# Editing a minibinder against PTS glucose transporter subunit IIA

The target, PTS glucose transporter subunit IIA from Actinomycetes: MKSREARLTTDIVAPLAGTVVALADVPDPVFADAVVGPGLAIEPDPPDETLGAVRVVVVAPCPGRMISVYPHAVVISMDADRAVLVHLGVDTEDLATACFDVAVVEGQEVVAGQPLLAWSPECVRQAGRSAICPVVALQAEDDDLVPVVEPGDRVTEGQRLLAWR

The starting 79-residue minibinder: SLEERIERLRKRIERLYERYPDEIMESIEDFISKRVPREPLEEAVDEIETEEELEELGELILKGIFEAFMELYEKRRRR

Computed backbone of the complex, before any changes:
């Protein structure tokens, strides 16, 4: 009884709007084969022609402490046992100054839904890269995660994706 | 209890060695060794006496996994 209550189930929410994609369908075997952990991905919506190549705000998918911050990828530690990686696009590290603007620093405490960075998925697509965004529960066991959405579902920023037990 | 959390961390460390190829584990261990005394992770976990020490090591391991990914991913594509 007590060990079950020592670790609270925590929701992982959508850091940006888009269409849910199975992690196995991400075009990078590190994500597709769950090397860093299980999860899912989000394909960002196509650009709105009335707004152009508008920056998209990415929000914290869970509460916690920022333990790694890169323009294209962030890791939030929920409780030292669990961390969530949000990776923006595939093969995007070298686009860091062109397509991304970071608004947080390592060590910063955040709440779910808090803005972390802004980026242009279209900037990434025009560079010939996938804009798909893996959302990964680092080191989770498969049965630790309870999906709330299915591949193909559309989600909005802040919508529940997974429950991490 | 602190003991239960330490045992959970010990099991997570065991699963790291089972899950990851040597190249990834070497990168994780290299990252960690620059921040704590040079000793195996199993020995580091046995020396935990406080919740603060547990949380520091647990978080460092999580960060190390991601940082190893960044290093391997960048090196694979750096040509």
């Amino acid at each position: 009884m007590k060990s079950r209550e020592a670790r609270l189930t925590t929701d992982i929410v959508a850091p940006l709007a888009g269409t849910v994609v199975a992690l196995a369908d991400v075009p990078d075997p590190v994500f597709a084969d769950a090397v860093v952990g299980p999860g899912l991905a989000i394909e960002p919506d196509p650009p709105d022609e009335t707004l152009g190549a508008v920056r998209v705000v990415v929000v914290a998918p869970c509460p916690g402490r920022m333990i790694s911050v890169y323009p294209h990828a962030v890791v939030i530690s929920m409780d030292a046992d669990r961390a969530v990686l949000v990776h923006l696009g595939v093969d995007t590290e070298d686009l860091a100054t062109a397509c991304f603007d970071v608004a947080v620093v390592e060590g910063q405490e955040v709440v779910a839904g808090q803005p972390l960075l802004a980026w242009s998925p279209e900037c990434v697509r025009q560079a010939g890269r996938s804009a798909i965004c893996p959302v990964v529960a680092l080191q989770a066991e498969d049965d630790d995660l309870v999906p709330v959405v299915e591949p193909g579902d559309r989600v909005t920023e802040g919508q529940r994706l997974l429950a991490w037990r | 209890s602190l003991e239960e959390r330490i045992e959970r961390l010990r099991k997570r460390i065991e699963r790291l060695y089972e899950r990851y190829p040597d190249e990834i584990m070497e990168s994780i261990e290299d990252f960690i060794s620059k921040r704590v005394p040079r000793e195996p992770l199993e020995e580091a976990v046995d020396e935990i006496e406080t919740e603060e020490e547990l949380e520091e090591l647990g978080e460092l391991i999580l960060k190390g996994i991601f940082e190893a990914f960044m290093e391997l991913y960048e090196k694979r594509r750096r040509r």

The target site has a largely hydrophobic middle, including Val30, Phe31, Tyr70, Val75 and Leu85, and a polar rim, including Asp28, Asp81, Gln139 and Glu141. The binder meets it with helices 1 and 4.

Every structure and change in binding here is computed, not measured. Each mutant is built on and compared with the incumbent, the best design so far.

## Arg5Lys + Arg12Met + Phe66Tyr

Does this mutant bind worse than the starting design?

Prediction: No, about the same. Tyr66 covers the same target patch as phenylalanine, so its hydroxyl seems tolerated. Met12 packs against target Asp81 and Gln139, while binder positions 8 and 12 lose their salt bridges. The starting design stays.

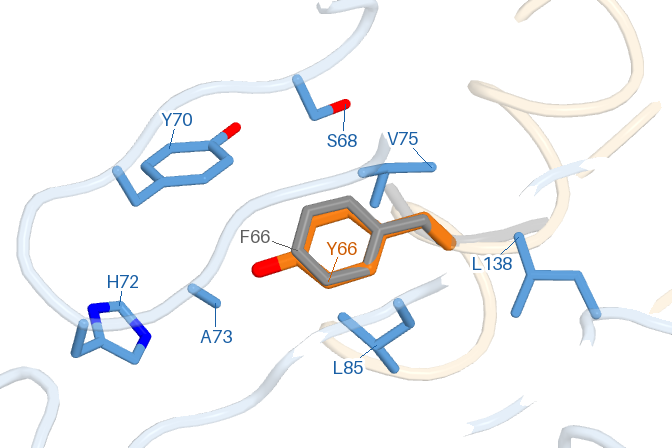
Phe66Tyr near target Tyr70, Val75 and Leu85, with the old side chain gray, the new one orange and target residues blue. Dashes in these pictures mark polar contacts in a single prediction; only those that persist from model to model count as bonds in the text.

## Glu4Met + Arg5Met + Phe69Gln

How would these edits change the interaction?

Prediction: They would weaken it greatly. Binder Phe69 lies against target Val30, Phe31, Val36 and His87, of which glutamine keeps only Val36. Met4 makes no lasting contact, and Met5 reaches target Glu5. Losing a ring on a hydrophobic surface is the likeliest cause.

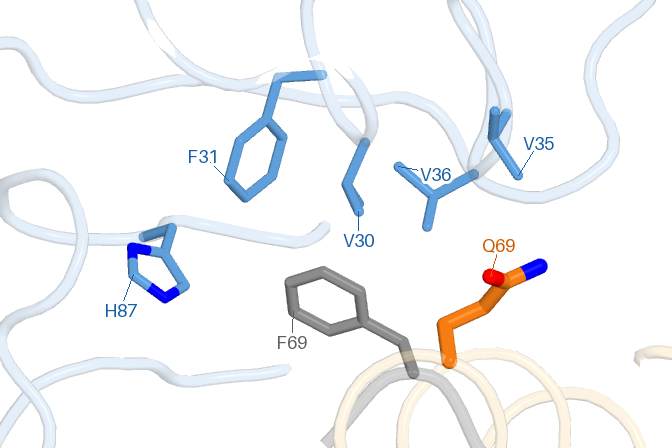
Phe69Gln near target Val30, Phe31, Val36 and His87.

## Arg12Leu

Is it correct that Arg12Leu outperforms the incumbent?

Prediction: Correct; it binds better and becomes the incumbent. Leucine gives up helix 1's salt bridge from this position to target Asp81 but still packs there. Binder Arg15 and Arg19 gain hydrogen bonds to the target backbone at Gln139 and Ala140, so the shorter side chain may let the helix settle differently.

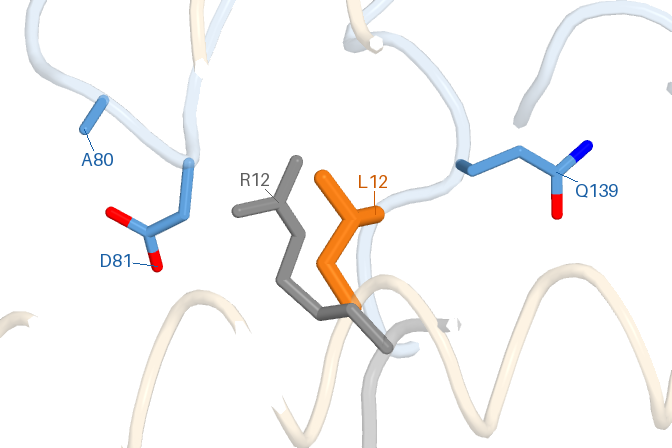
Arg12Leu near target Ala80, Asp81 and Gln139.

## Tyr73Trp

Is the binder worse after Tyr73Trp?

Prediction: No, it binds about the same, and the edit is dropped. On helix 4, tyrosine touches target Val30. Tryptophan adds target Phe31 and His87 and a hydrogen bond to Asp28. Losses elsewhere, including binder Arg77's salt bridge to that aspartate, may offset the gain.

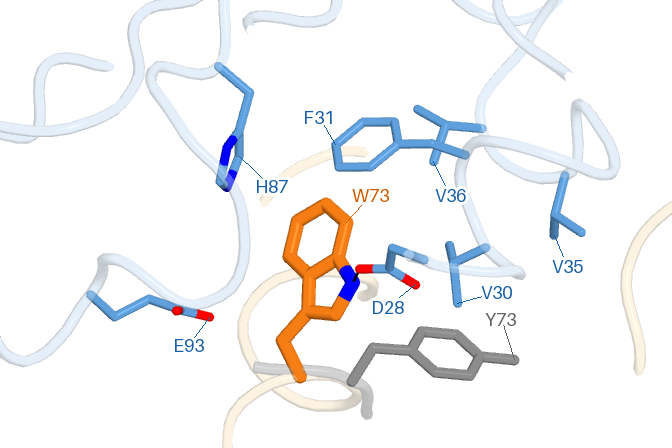
Tyr73Trp near target Asp28, Val30, Phe31 and His87.

## Val36Thr

What would Val36Thr do to the interaction?

Prediction: Likely nothing. Neither side chain at this binder loop position makes lasting contact with the target, and the incumbent stays.

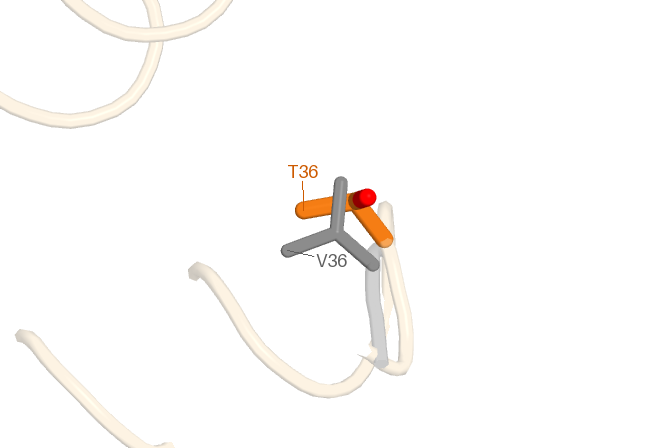
Val36Thr, with no target residue close enough to draw.

## Lys63Glu

Does Lys63Glu outperform the incumbent?

Prediction: No; binding is on par. A salt bridge to target Glu106 becomes a pairing of like charges, while packing against target Ile67 persists. The bridge apparently contributes little.

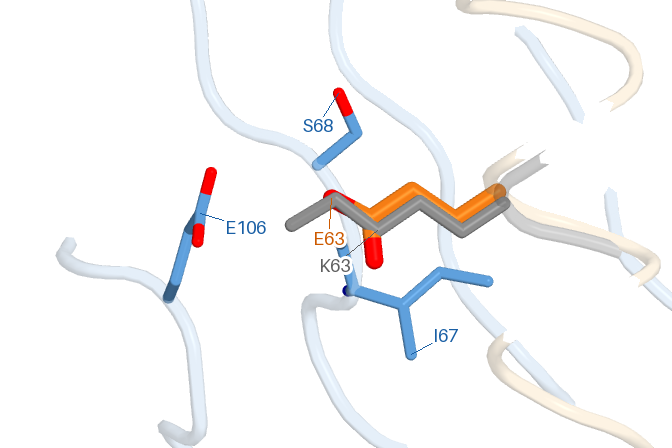
Lys63Glu near target Ile67, Ser68 and Glu106.

## Glu59Phe + Arg77Pro + Arg78Pro

Does this mutant bind worse than the incumbent?

Prediction: No, about the same. Phe59 trades a salt bridge with target Arg65 for packing, and the prolines remove bridges to target Asp28 and Asp94. Proline disrupts helices, but may cost little so near the chain's end.

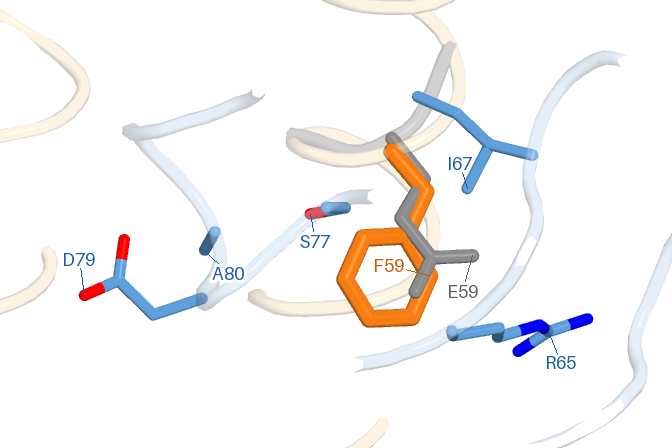
Glu59Phe near target Arg65, Ile67 and Ser77.

## Leu16Val

How would Leu16Val change the interaction?

Prediction: It would weaken it. Leucine on helix 1 rests against target Gln139, which the shorter valine only grazes. Binder Arg19 also loses its hydrogen bond to target Ala140. Reach seems to matter, and valine's poorer fit in helices may add to the cost.

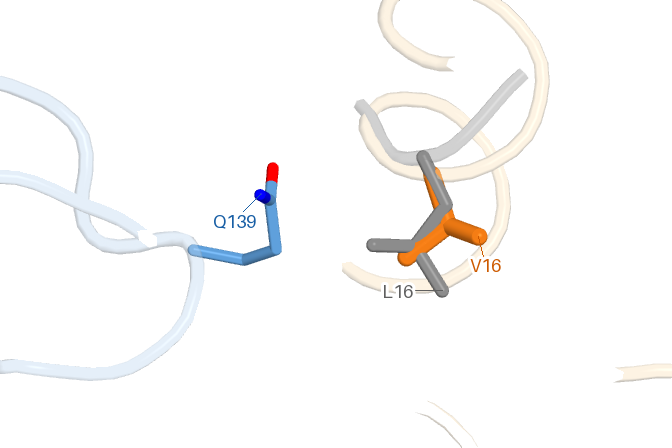
Leu16Val near target Gln139.

## Ser1Gln + Tyr20Trp + Glu59Trp

Is it correct that this mutant beats the incumbent?

Prediction: Incorrect; it binds far worse. Trp20 loses packing with target Val35 and a hydrogen bond to target Gln139. Trp59 gives up the bridge to target Arg65, and position 1 stays peripheral. An earlier mutant tolerates losing that bridge, so bulk is a likelier problem, especially as helix 4 sheds contacts with target Tyr70 and His72.

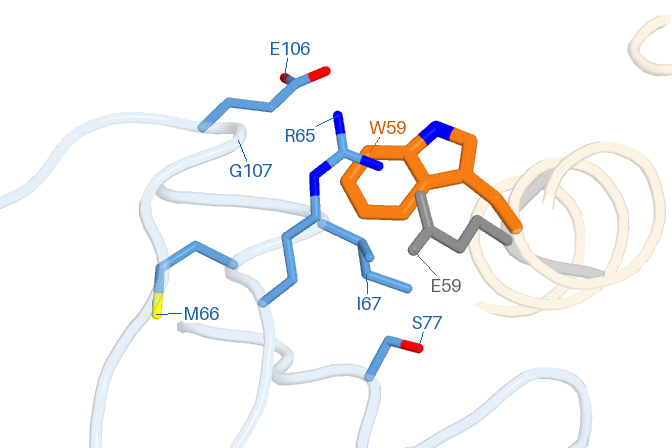
Glu59Trp near target Arg65, Met66 and Ile67.

## Arg8Lys + Tyr20Phe + Leu62Ile

Is the binder worse after these edits?

Prediction: Yes, it binds far worse. Lys8 fails to keep the salt bridge to target Asp81, and Phe20, lacking a hydroxyl, loses hydrogen bonds to target Val35 and Gln139. Ile62 leaves target Asp81 and Arg82 for Ile67. Each edit looks conservative, and none can be blamed alone.

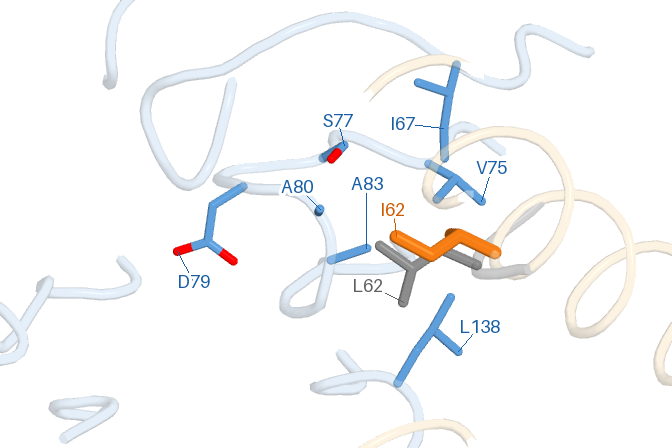
Leu62Ile near target Ile67, Ala80 and Ala83.

## Tyr20Leu + Leu72Tyr + Tyr73Trp

How would these edits affect the interaction?

Prediction: They would strengthen it, making this the new incumbent. Tyr72 reaches target Val30, where leucine has no lasting contact. Trp73 again adds target Phe31, His87 and a hydrogen bond to Asp28. Leu20 drops tyrosine's hydrogen bonds but stays against target Gln139, while binder Pro21 takes over packing with target Val35. Since Tyr73Trp alone is neutral, the gain seems to need at least one companion edit.

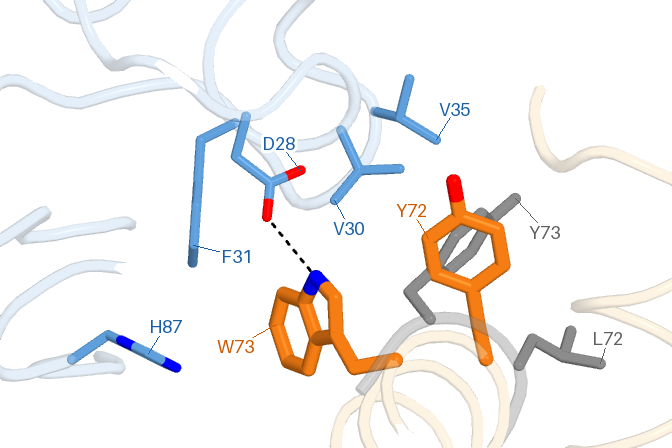
Tyr73Trp and Leu72Tyr near target Asp28, Val30, Phe31 and His87.

## Arg15Ile + Ile65Val + Phe66Tyr

Does this mutant outperform the incumbent?

Prediction: No; it binds far worse. Ile15 loses arginine's salt bridge to target Glu141 and hydrogen bond to target Gln139, which the shorter Val65 now scarcely reaches. Tyr66 keeps most of its packing and is tolerated in the first mutant, so suspicion falls on the other two edits.

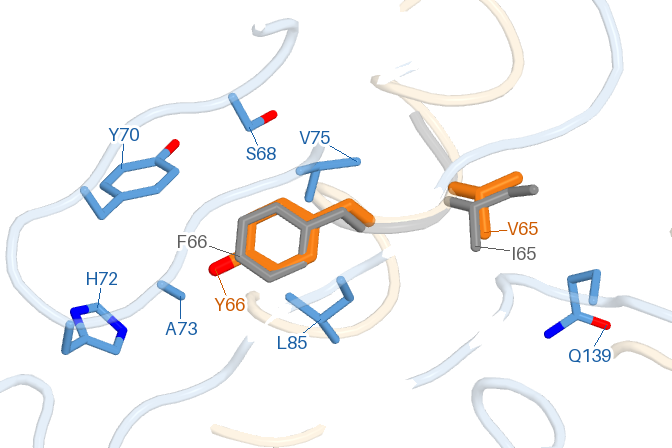
Phe66Tyr and Ile65Val near target Tyr70, Val75, Leu85 and Gln139.

## Arg8Tyr + Leu20His + Gly58Leu

Does this mutant bind worse than the incumbent?

Prediction: Yes, by a wide margin. Tyr8 replaces the salt bridge to target Asp81 with packing and a backbone hydrogen bond. His20 hydrogen-bonds to target Gln139, and Leu58 adds bulk against target Ala80 and Asp81. Crowding that loop is possible, but the contacts give no clear explanation.

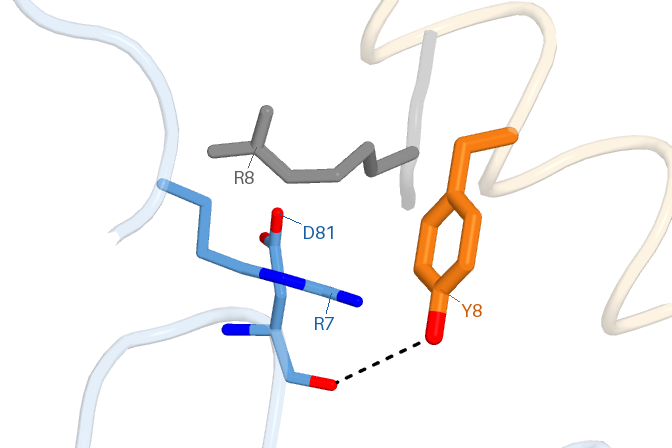
Arg8Tyr near target Arg7 and Asp81.

## Trp73Tyr

What would Trp73Tyr do to the interaction?

Prediction: It would weaken it. Tyrosine still hydrogen-bonds to target Asp28 and gains a bond to the backbone of target Asp91, but leaves target Phe31 and His87. The broader ring apparently helps once Leu20 and Tyr72 are in the binder, although the two side chains tie without them.

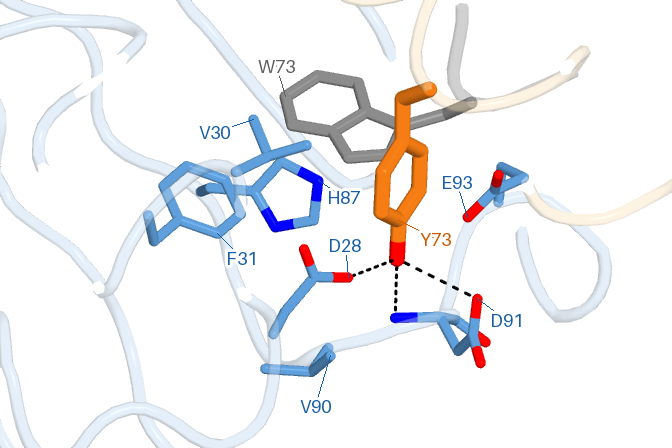
Trp73Tyr near target Asp28, Phe31, His87 and Asp91.

## Glu67Tyr

Is it correct that Glu67Tyr outperforms the incumbent?

Prediction: Incorrect; binding is on par. Glutamate packs and hydrogen-bonds with target Tyr70, whereas tyrosine finds no stable partner. That contact looks dispensable.

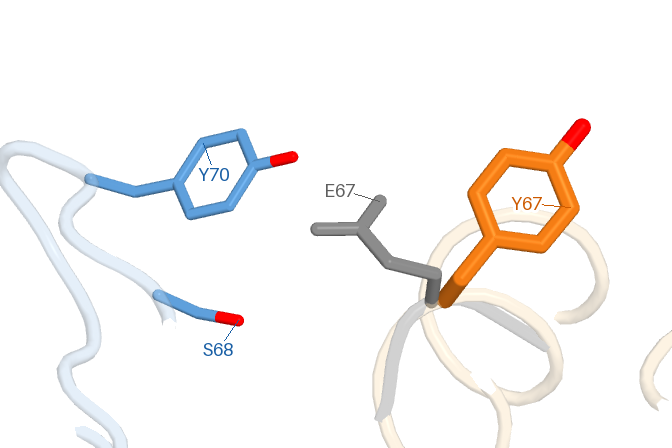
Glu67Tyr near target Ser68 and Tyr70.

## Leu54Lys + Glu55Trp + Phe66Ile

Is the binder worse after these edits?

Prediction: Yes, it binds far worse. The mutant cannot be placed reliably on the target, so its contacts are unknown. In the incumbent, Leu54 and Glu55 lie by target Ala80, while Phe66 spans target Ser68, Tyr70, Ala73, Val75 and Leu85. Losing that ring is a plausible but unproven cause.

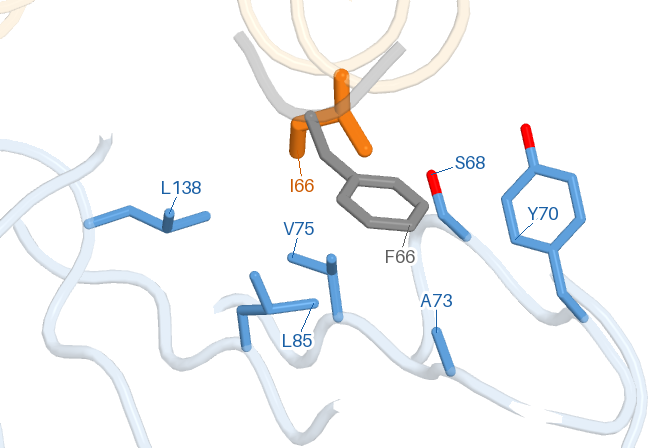
Phe66Ile near target Tyr70, Ala73, Val75 and Leu85.

## Ile13Val + Lys34Glu + Leu62His

How would these edits change the interaction?

Prediction: They likely wouldn't. Binder positions 13 and 34 hold no lasting contacts before or after. His62 keeps leucine's packing with target Asp81, Arg82 and Ala83 and adds Leu138, suggesting this spot accepts a polar ring.

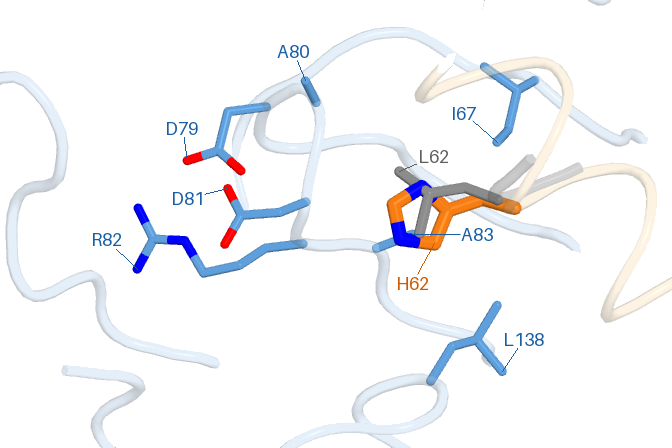
Leu62His near target Asp81, Arg82, Ala83 and Leu138.

## Arg12Leu + Tyr20Leu + Leu72Tyr + Tyr73Trp

The best design carries these four edits. It has a confidently modelled interface and is predicted to bind far better than the start.

Its sequence: SLEERIERLRKLIERLYERLPDEIMESIEDFISKRVPREPLEEAVDEIETEEELEELGELILKGIFEAFMEYWEKRRRR

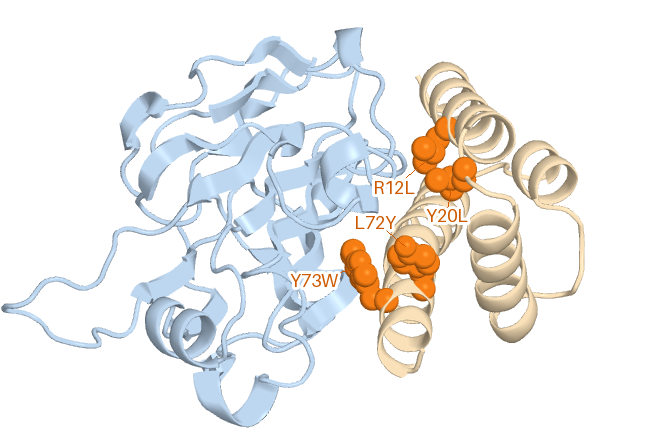
The final complex, with the target pale blue, the binder pale orange and side chains that differ from the start as orange spheres.

## What this target wants

The predictions favor aromatic rings along binder helix 4: Phe66 on the target strands around Val75 and Leu85, and Phe69, Tyr72 and Trp73 around target Val30. Tryptophan's advantage appears only alongside binder Leu20 and Tyr72.

At the rim, they favor leucine at binder positions 12 and 16, against target Asp81 and Gln139. They also support keeping binder Arg8 and Arg15 for salt bridges to target Asp81 and Glu141, and binder Ile65 for its reach, though that evidence comes from combined edits. The polar contacts of binder Lys63 and Glu67 look optional.

The predictions argue against shortening binder Leu16 and, less certainly, against removing the rings at 66 or 69 or adding several bulky side chains along the rim at once.